The target is a DUF3710 domain-containing protein from Cellulomonas.

Target sequence: MDPDEQRLARQRWSPPENEVAALVGGPAVVVADGDAAIILAGVEHYSCGLRFTLQLNRRVEPPMDRARHGFPSELFVGVELADGTRVMENDFHRTGAESFALSQRGGGGGGRTYEMAYWLAPAPPDGAVTVVVHAPDYDLPEGRVVVAADDLAAARARVVELWPWEPDPPHSHEPPPRPTPPPGGWFDHESE

Starting minibinder sequence: GPITIRAVHRLAATRLNEGYRFRYEISPDDGSVSVVLVKDGKRREVVLYVLEEVLALIEELQQ

The two are predicted to dock like this:
């Protein structure tokens, strides 16, 4: 596969590691009541997509049971693009190259708080993007947050490419010993 | 997606009874799931395969 095809294939599913994203906005409450909240914690623009983070918070830790322990088992996440296209979270292999994909990149939590990061690719067309979330396990109605067109456009213009994209190198290294701070830097505690 | 979330949830539920917290990442290359479980400052790392393999592995390990 030529390098440009490798890069495009990777960027479909993951933010490029050679860029400094620009903050579009956040945080905003998607939906909340006295016991639970879904929060759009931040939206970041890359050259080829948007990354956003959801936080799911509960006031009281739920009782332990097999269906509800920890991470929610039913969570629906989507985005509506400016032209009305609805992009729903899909499995890794369900979208064609020319259509939009919304994929989860990672997350974590435990107890009362959880977070998840999402990747929308390719970059959305000009206009607003609406994030839509429904978590029935939280007993909250469907919620939505509109990400403003002007905020998206301003952020897209601030994205910085650090260097040209390169594929990951192969790994061959053992875990290193504990590092010593460079001399003369902020982390150097030598009194001399 | 929703299937990957369910796989991570099933693995986490097995360990959350023991007071673990977790982090996970989904590989852009093959959809595999890397999970880190933390309890009392101790860290355990597990690599989960695609969903069907994850479910089979969980059933084998938990029986």
């Amino acid at each position: 596969m030529d390098p440009d095809e490798q890069r495009l294939a990777r960027q479909r599913w993951s933010p490029p590691e050679n860029e400094v994203a620009a903050l579009v906005g956040g945080p905003a409450v998607v939906v909340a009541d006295g016991d639970a909240a879904i929060i759009l914690a931040g939206v970041e623009h890359y050259s080829c997509g948007l990354r956003f983070t959801l936080q799911l918070n509960r006031r009281v830790e739920p009782p332990m049971d097999r269906a509800r322990h920890g991470f929610p088992s039913e969570l629906f996440v989507g985005v509506e693009l400016a032209d009305g296209t609805r992009v729903m979270e899909n499995d890794f292999h369900r979208t064609g190259a020319e259509s939009f994909a919304l994929s989860q990149r990672g997350g974590g939590g435990g107890g009362r708080t959880y977070e998840m990061a999402y990747w929308l690719a390719p970059a959305p067309p000009d206009g607003a993007v609406t994030v839509v979330v429904h978590a029935p396990d939280y007993d909250l109605p469907e919620g939505r947050v509109v990400v403003a067109a002007d905020d998206l456009a301003a952020a897209r213009a601030r994205v910085v490419e650090l260097w040209p994209w390169e594929p990951d190198p192969p790994h061959s290294h053992e875990p290193p010993p504990r590092p010593t701070p460079p001399p003369g830097g902020w982390f150097d505690h030598e009194s001399e | 997606g929703p299937i990957t979330i369910r796989a991570v949830h099933r693995l986490a539920a097995t360990r959350l009874n023991e007071g673990y917290r977790f982090r996970y990442e989904i590989s852009p290359d093959d959809g595999s799931v890397s999970v880190v479980l933390v309890k009392d400052g101790k860290r355990r790392e597990v690599v989960l395969y695609v969903l069907e393999e994850v479910l089979a592995l969980i059933e084998e390990l938990q029986q």

All structures and binding effects described here are predicted by computation, not measured in a laboratory.

## Positions 14 and 43

What happens when the binder changes T to V at position 14, in its first helix, and R to E at 43, in its third strand? Neither original residue steadily touches the target.

The predicted effect is positive, and this variant becomes the template. The new residues make no steady contact either, though binder T4 gains a hydrogen bond to target D91. Any benefit is probably indirect.

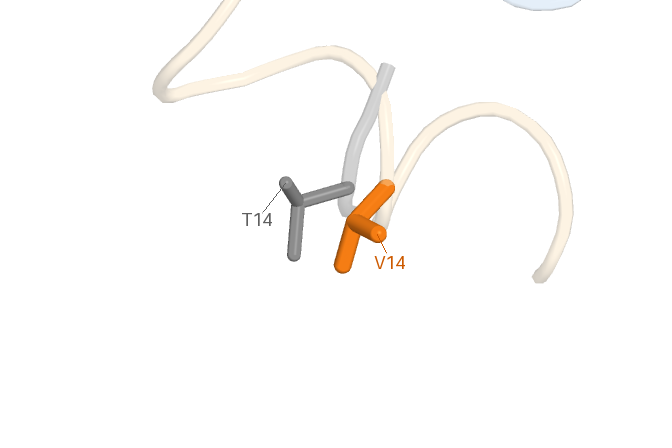
T to V at 14, with old side chains gray, new ones orange and target residues blue, though none is near enough to draw here. These views use one predicted model apiece and draw its polar contacts as dashes; some don't hold up in repeat predictions, and the text doesn't count them.

## Positions 9 and 24

How does the binder respond to H to N at position 9 and Y to K at 24? H9, in the first helix, contacts target F71 and P72. Y24, in the first strand, lies against target G106 and G107 and hydrogen-bonds to Q104 and Y114.

Predicted binding is much weaker, with no reliable placement on the target. Glycines leave a flat, exposed backbone that a ring may cover better than a flexible lysine, although N9 could also contribute.

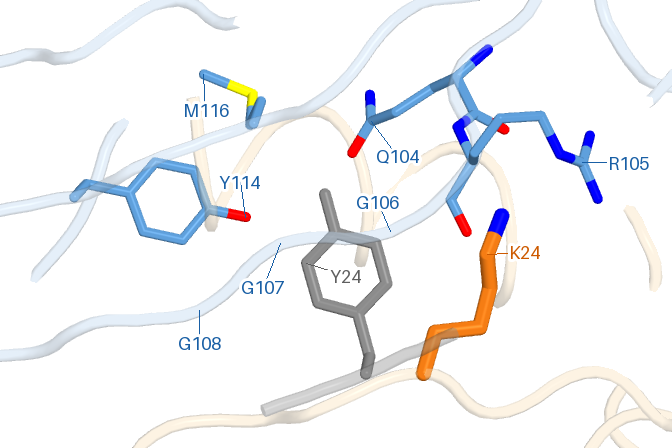
Y to K at 24, overlaid on the template's pose near target Q104, G107 and Y114.

## Positions 6, 10 and 55

What follows from R to Y at position 6, R to K at 10 and L to F at 55? In the first helix, binder R6 forms a salt bridge with target E74, and binder R10 grazes target H69. L55, in the second helix, has no steady contact.

The variant is predicted to bind more weakly. Y6 loses the salt bridge, and K10 sits near target R68. Lost attraction and added repulsion could both matter.

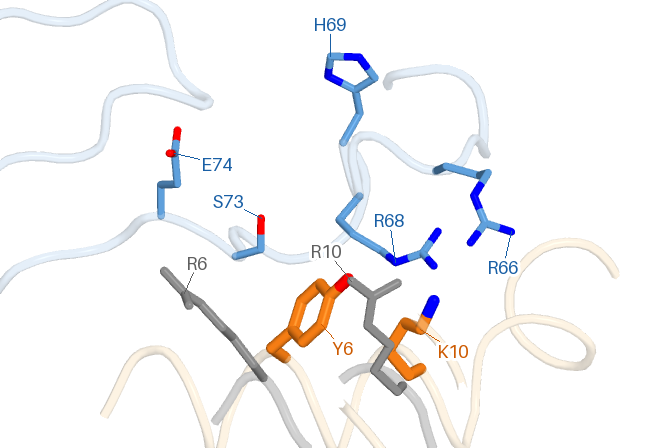
R to Y at 6 and R to K at 10, near target R68, H69 and E74.

## Positions 21 and 24

What do R to D at position 21 and Y to H at 24 do to the first strand? Binder R21 hydrogen-bonds to target G110 and T113, while Y24 covers target G106 and G107.

The pair is predicted to be severely damaging, and no dependable pose emerges. Histidine keeps a ring but may lack tyrosine's reach, and aspartate is much shorter than arginine, with the opposite charge.

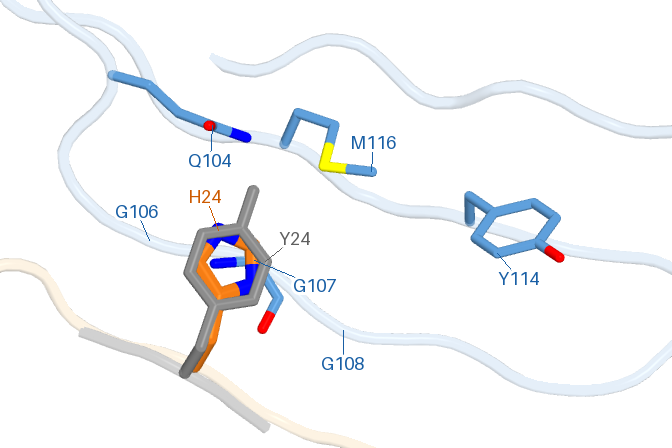
Y to H at 24, near target Q104, G107 and Y114.

## Positions 23, 25 and 27

How does the first strand fare with R to F at position 23, E to D at 25 and S to M at 27? The original residues only brush the target, around R105 to G108 and F92.

Predicted binding is weaker. Binder F23 rests on target G108, but R21 loses its hydrogen bond to target T113, and P28 its packing on target W13. These losses may outweigh the gain.

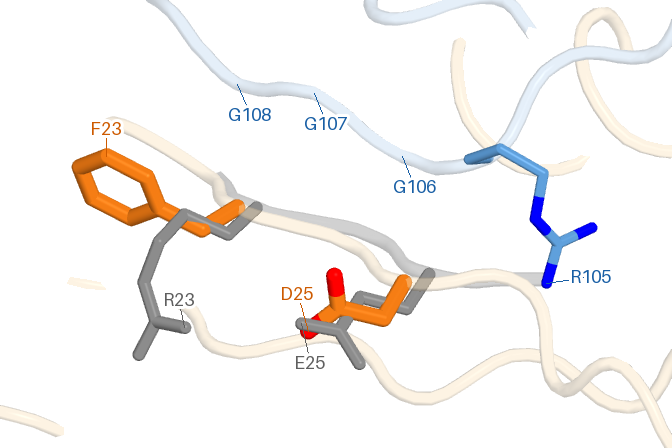
R to F at 23 and E to D at 25, beside target R105 to G108.

## Positions 22 and 27

What about F to P at position 22 with S to H at 27? Binder F22 packs against target Y114 and shares a backbone hydrogen bond with G109. S27 only skims target F92 and R105.

The predicted effect is strongly negative, leaving the pose uncertain. Proline has no backbone NH and fits strands poorly, so it probably disrupts pairing with the target.

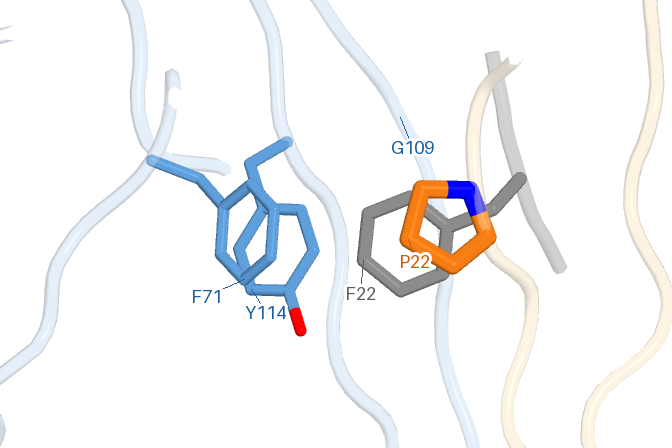
F to P at 22, overlaid on the template's pose near target F71, G109 and Y114.

## Positions 17 and 26

What comes of N to Q at position 17 and I to T at 26? Binder N17, in the first helix, hydrogen-bonds to the backbone of target R68. I26 packs on target Q104 and R105 and pairs with the R105 backbone.

The mutations are predicted to be tolerated, with essentially no change, and the template stays. Q17 meets target M64, while T26 keeps the pairing and trades packing for hydrogen bonds. Threonine branches like isoleucine, which may preserve the strand.

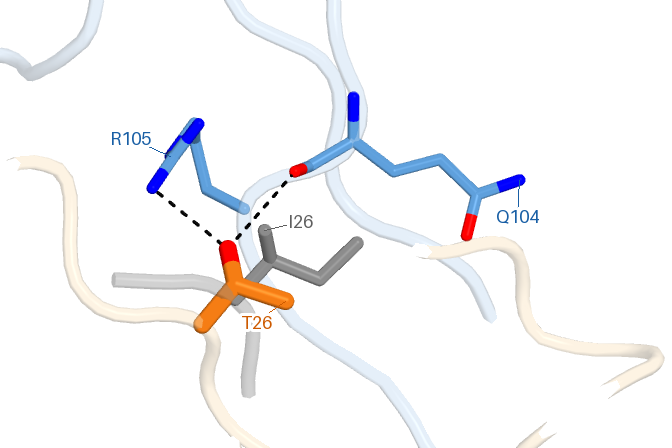
I to T at 26, beside target Q104 and R105.

## Positions 6, 21 and 24

What results from R to Y at position 6, R to N at 21 and Y to R at 24? Binder R6 pairs with target E74, R21 reaches target G110 and T113, and Y24 bonds to target Q104 and Y114.

This variant is predicted to bind far more weakly and has no convincing pose. Arginine may replace the tyrosine ring poorly, but the other mutations also remove contacting side chains.

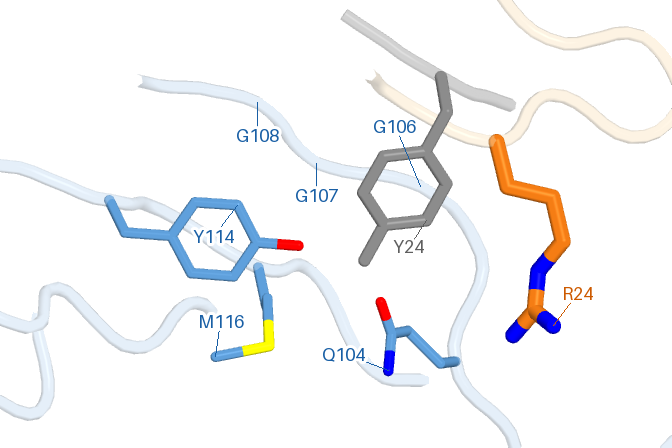
Y to R at 24, overlaid on the template's pose near target Q104, G107 and Y114.

## Positions 7, 37 and 38

What is the effect of A to S at position 7, in the first helix, with L to A at 37 and V to F at 38, in the second strand? None steadily touches the target.

The predicted effect is negative, and the placement becomes unreliable. Contacts do not explain this, though the binder's own packing may be disturbed.

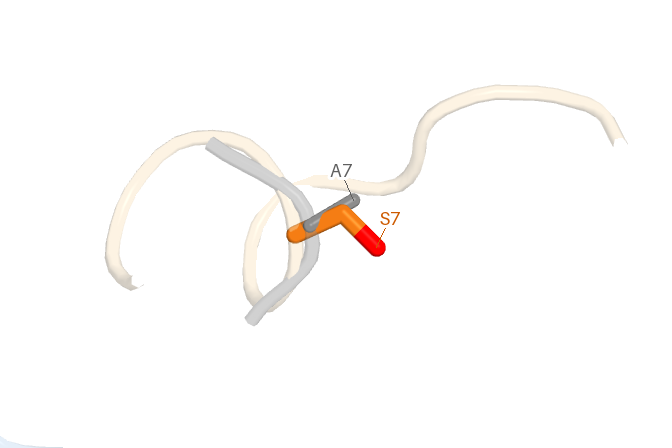
A to S at 7, with no target residue near enough to draw.

## Positions 17, 22 and 24

How does leucine fare, with N to L at position 17, F to L at 22 and Y to L at 24? Binder N17 bonds to target R68, while both aromatic rings contact target Y114 and the glycine-rich strand.

Predicted binding is far weaker, without a trustworthy pose. Hydrophobicity alone may be insufficient, since leucine offers neither a flat face nor a hydroxyl.

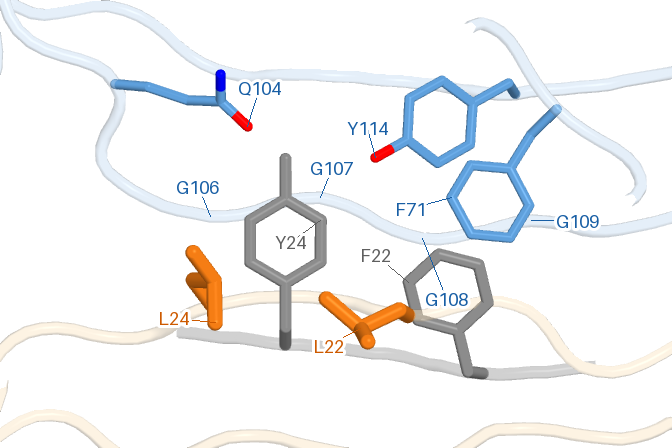
F to L at 22 and Y to L at 24, overlaid on the template's pose near target G106 to G109 and Y114.

## Positions 1, 9 and 24

What happens with G to M at position 1, H to N at 9 and Y to A at 24? The backbone of binder G1 bonds to target D91, H9 contacts target F71 and P72, and Y24 contacts target Q104, G106, G107 and Y114.

The combination is predicted to be highly damaging, and no clear binding arrangement remains. Alanine would leave the glycines largely uncovered, though it cannot be blamed alone.

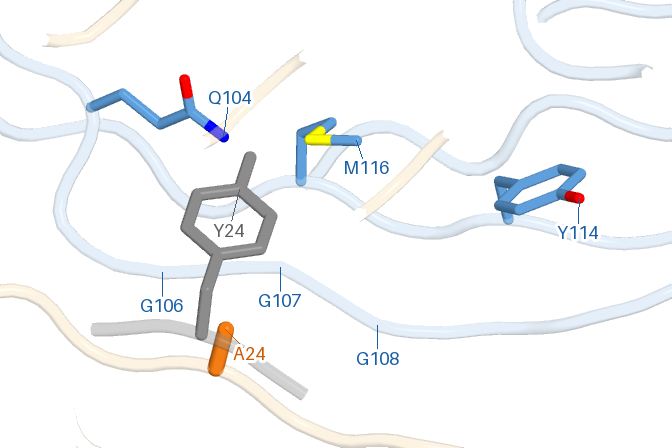
Y to A at 24, near target Q104, G107 and Y114.

## Positions 15, 49 and 50

What follows from R to M at position 15, in the first helix, with Y to R at 49 and V to N at 50, in a loop? None has a steady target contact.

Together they are predicted to be highly advantageous, and this variant becomes the template. The new residues also lack steady contacts, but the pose shifts. Binder I5 now packs on target E89 and Q104 and bonds to D91, while binder T4 and R21 lose contacts. The helix may be better seated, though no single mutation can be credited.

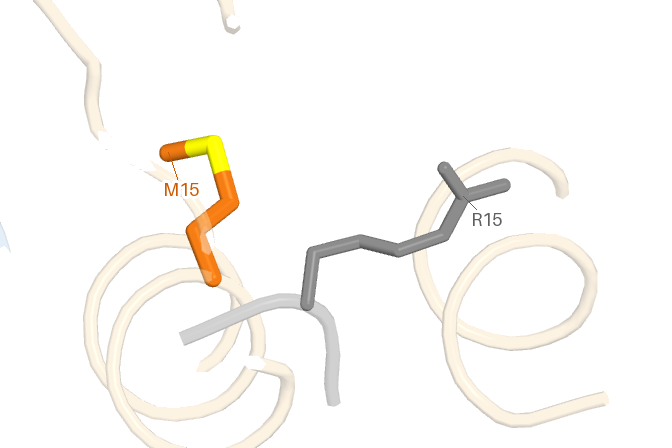
R to M at 15, with the old binder overlaid on the new pose and no target residue near enough to draw.

## Positions 22 and 23

How does this template respond to F to Y at position 22 and R to L at 23? Binder F22 lies against target G108, G109 and Y114, while R23 lightly touches target G107, G108 and E115.

It is predicted to bind more weakly. Y22 keeps the same contacts, leaving the cause unclear. The added hydroxyl may fit poorly, or the positive charge near target E115 may be missed.

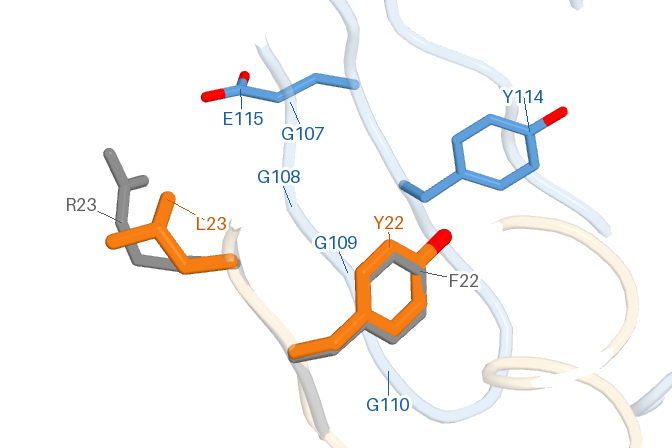
F to Y at 22 and R to L at 23, near target G109, Y114 and E115.

## Positions 9, 22 and 30

What do H to R at position 9, F to L at 22 and D to R at 30 bring? Binder H9 now contacts target S73, L75 and E89, F22 packs on target Y114, and D30, in a loop, grazes target F92.

The predicted effect is strongly negative. Binder R9 gains a salt bridge with target E89, but L22 keeps only its backbone bond, and binder D29 loses its salt bridge with target R10. The new charge pair apparently cannot compensate.

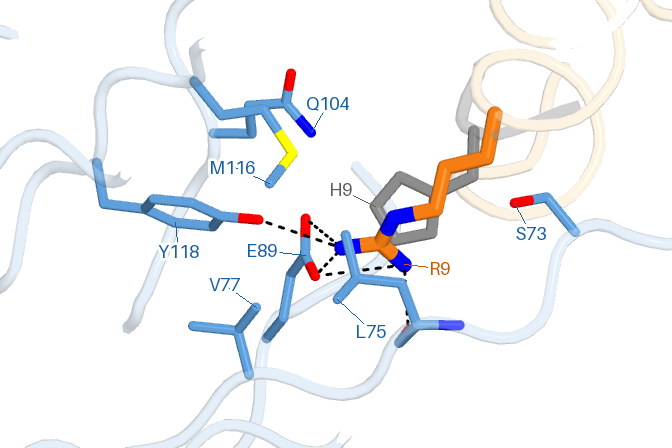
H to R at 9, near target L75, E89 and Y118.

## Positions 18, 24 and 62

What comes of E to L at position 18, Y to E at 24 and Q to H at 62? Binder E18 forms a salt bridge with target R68, and Y24 bonds to target Q104 and Y114. Q62, in the second helix, bonds to the backbone of target A67.

Predicted binding is weaker. L18 packs on target M64, and E24 keeps the strand pairing, but those polar side-chain contacts all disappear, which probably explains the decline.

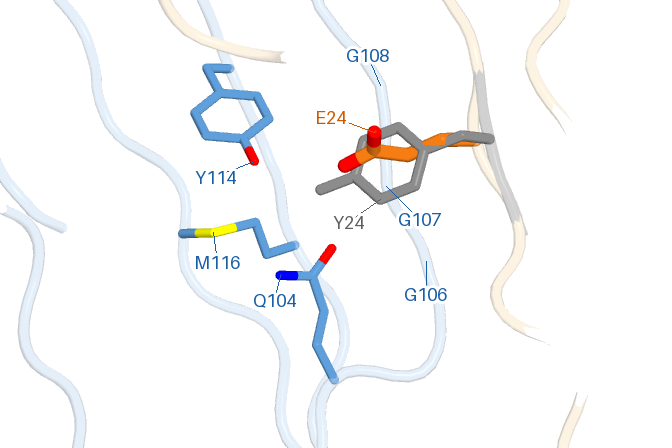
Y to E at 24, near target Q104, G107 and Y114.

## Positions 18, 22 and 24

What about E to I at position 18, F to M at 22 and Y to W at 24? Binder E18 pairs with target R68, and both rings lie against the target's glycines and Y114.

The variant is predicted to bind much more weakly. W24 still covers the glycines and bonds to target Y114, but I18 loses the salt bridge and M22 the packing. The pose shifts, and binder I5 and H9 lose contact with target E89. Tryptophan's bulk may contribute.

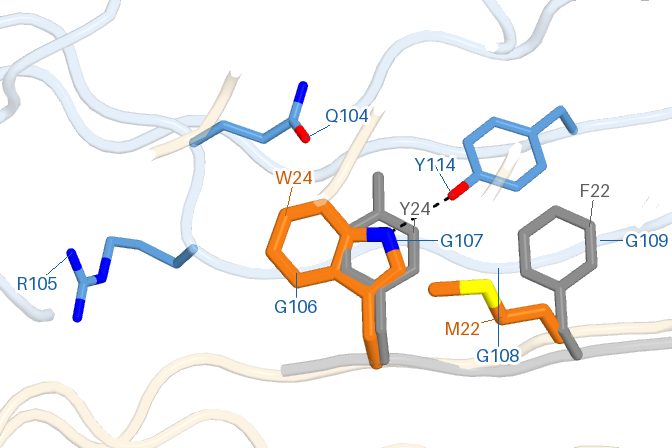
Y to W at 24 and F to M at 22, near target Q104 to G109 and Y114.

## What this target wants

The best design, with much stronger predicted binding than the start, carries T to V at 14, R to M at 15, R to E at 43, Y to R at 49 and V to N at 50.

Final sequence: GPITIRAVHRLAAVMLNEGYRFRYEISPDDGSVSVVLVKDGKEREVVLRNLEEVLALIEELQQ

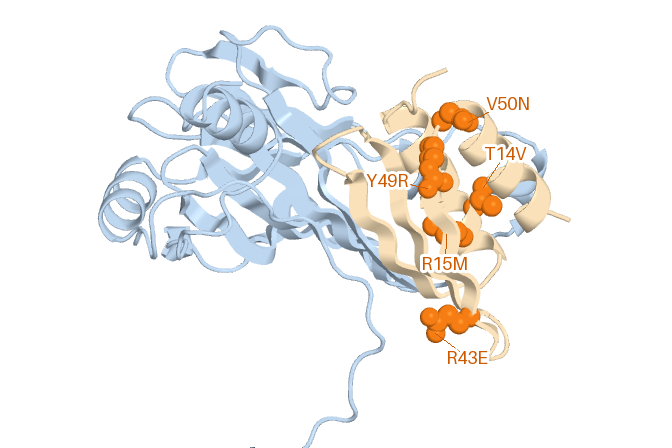
The final complex, with the target pale blue, the binder pale orange and mutated side chains as orange spheres.

The predictions favor a binder strand whose positions 22, 24 and 26 pair with the backbone of target G109, G107 and R105. They favor phenylalanine at 22 and tyrosine at 24, whose flat rings cover the glycines and meet target Y114. Position 26 accepts isoleucine or threonine.

Alongside that strand, the favored design places hydrophobic I5, A12 and L16 against the target, with H9 bonding to target E89. Acidic binder residues E18 and D29 pair with target R68 and R10.

The predictions argue against proline in the pairing strand and against giving up those salt bridges. Every variant replacing F22 or Y24 fares worse, although each includes other mutations. The predicted gains come from positions without steady target contacts, so these merit exploring, with care for the binder's fold.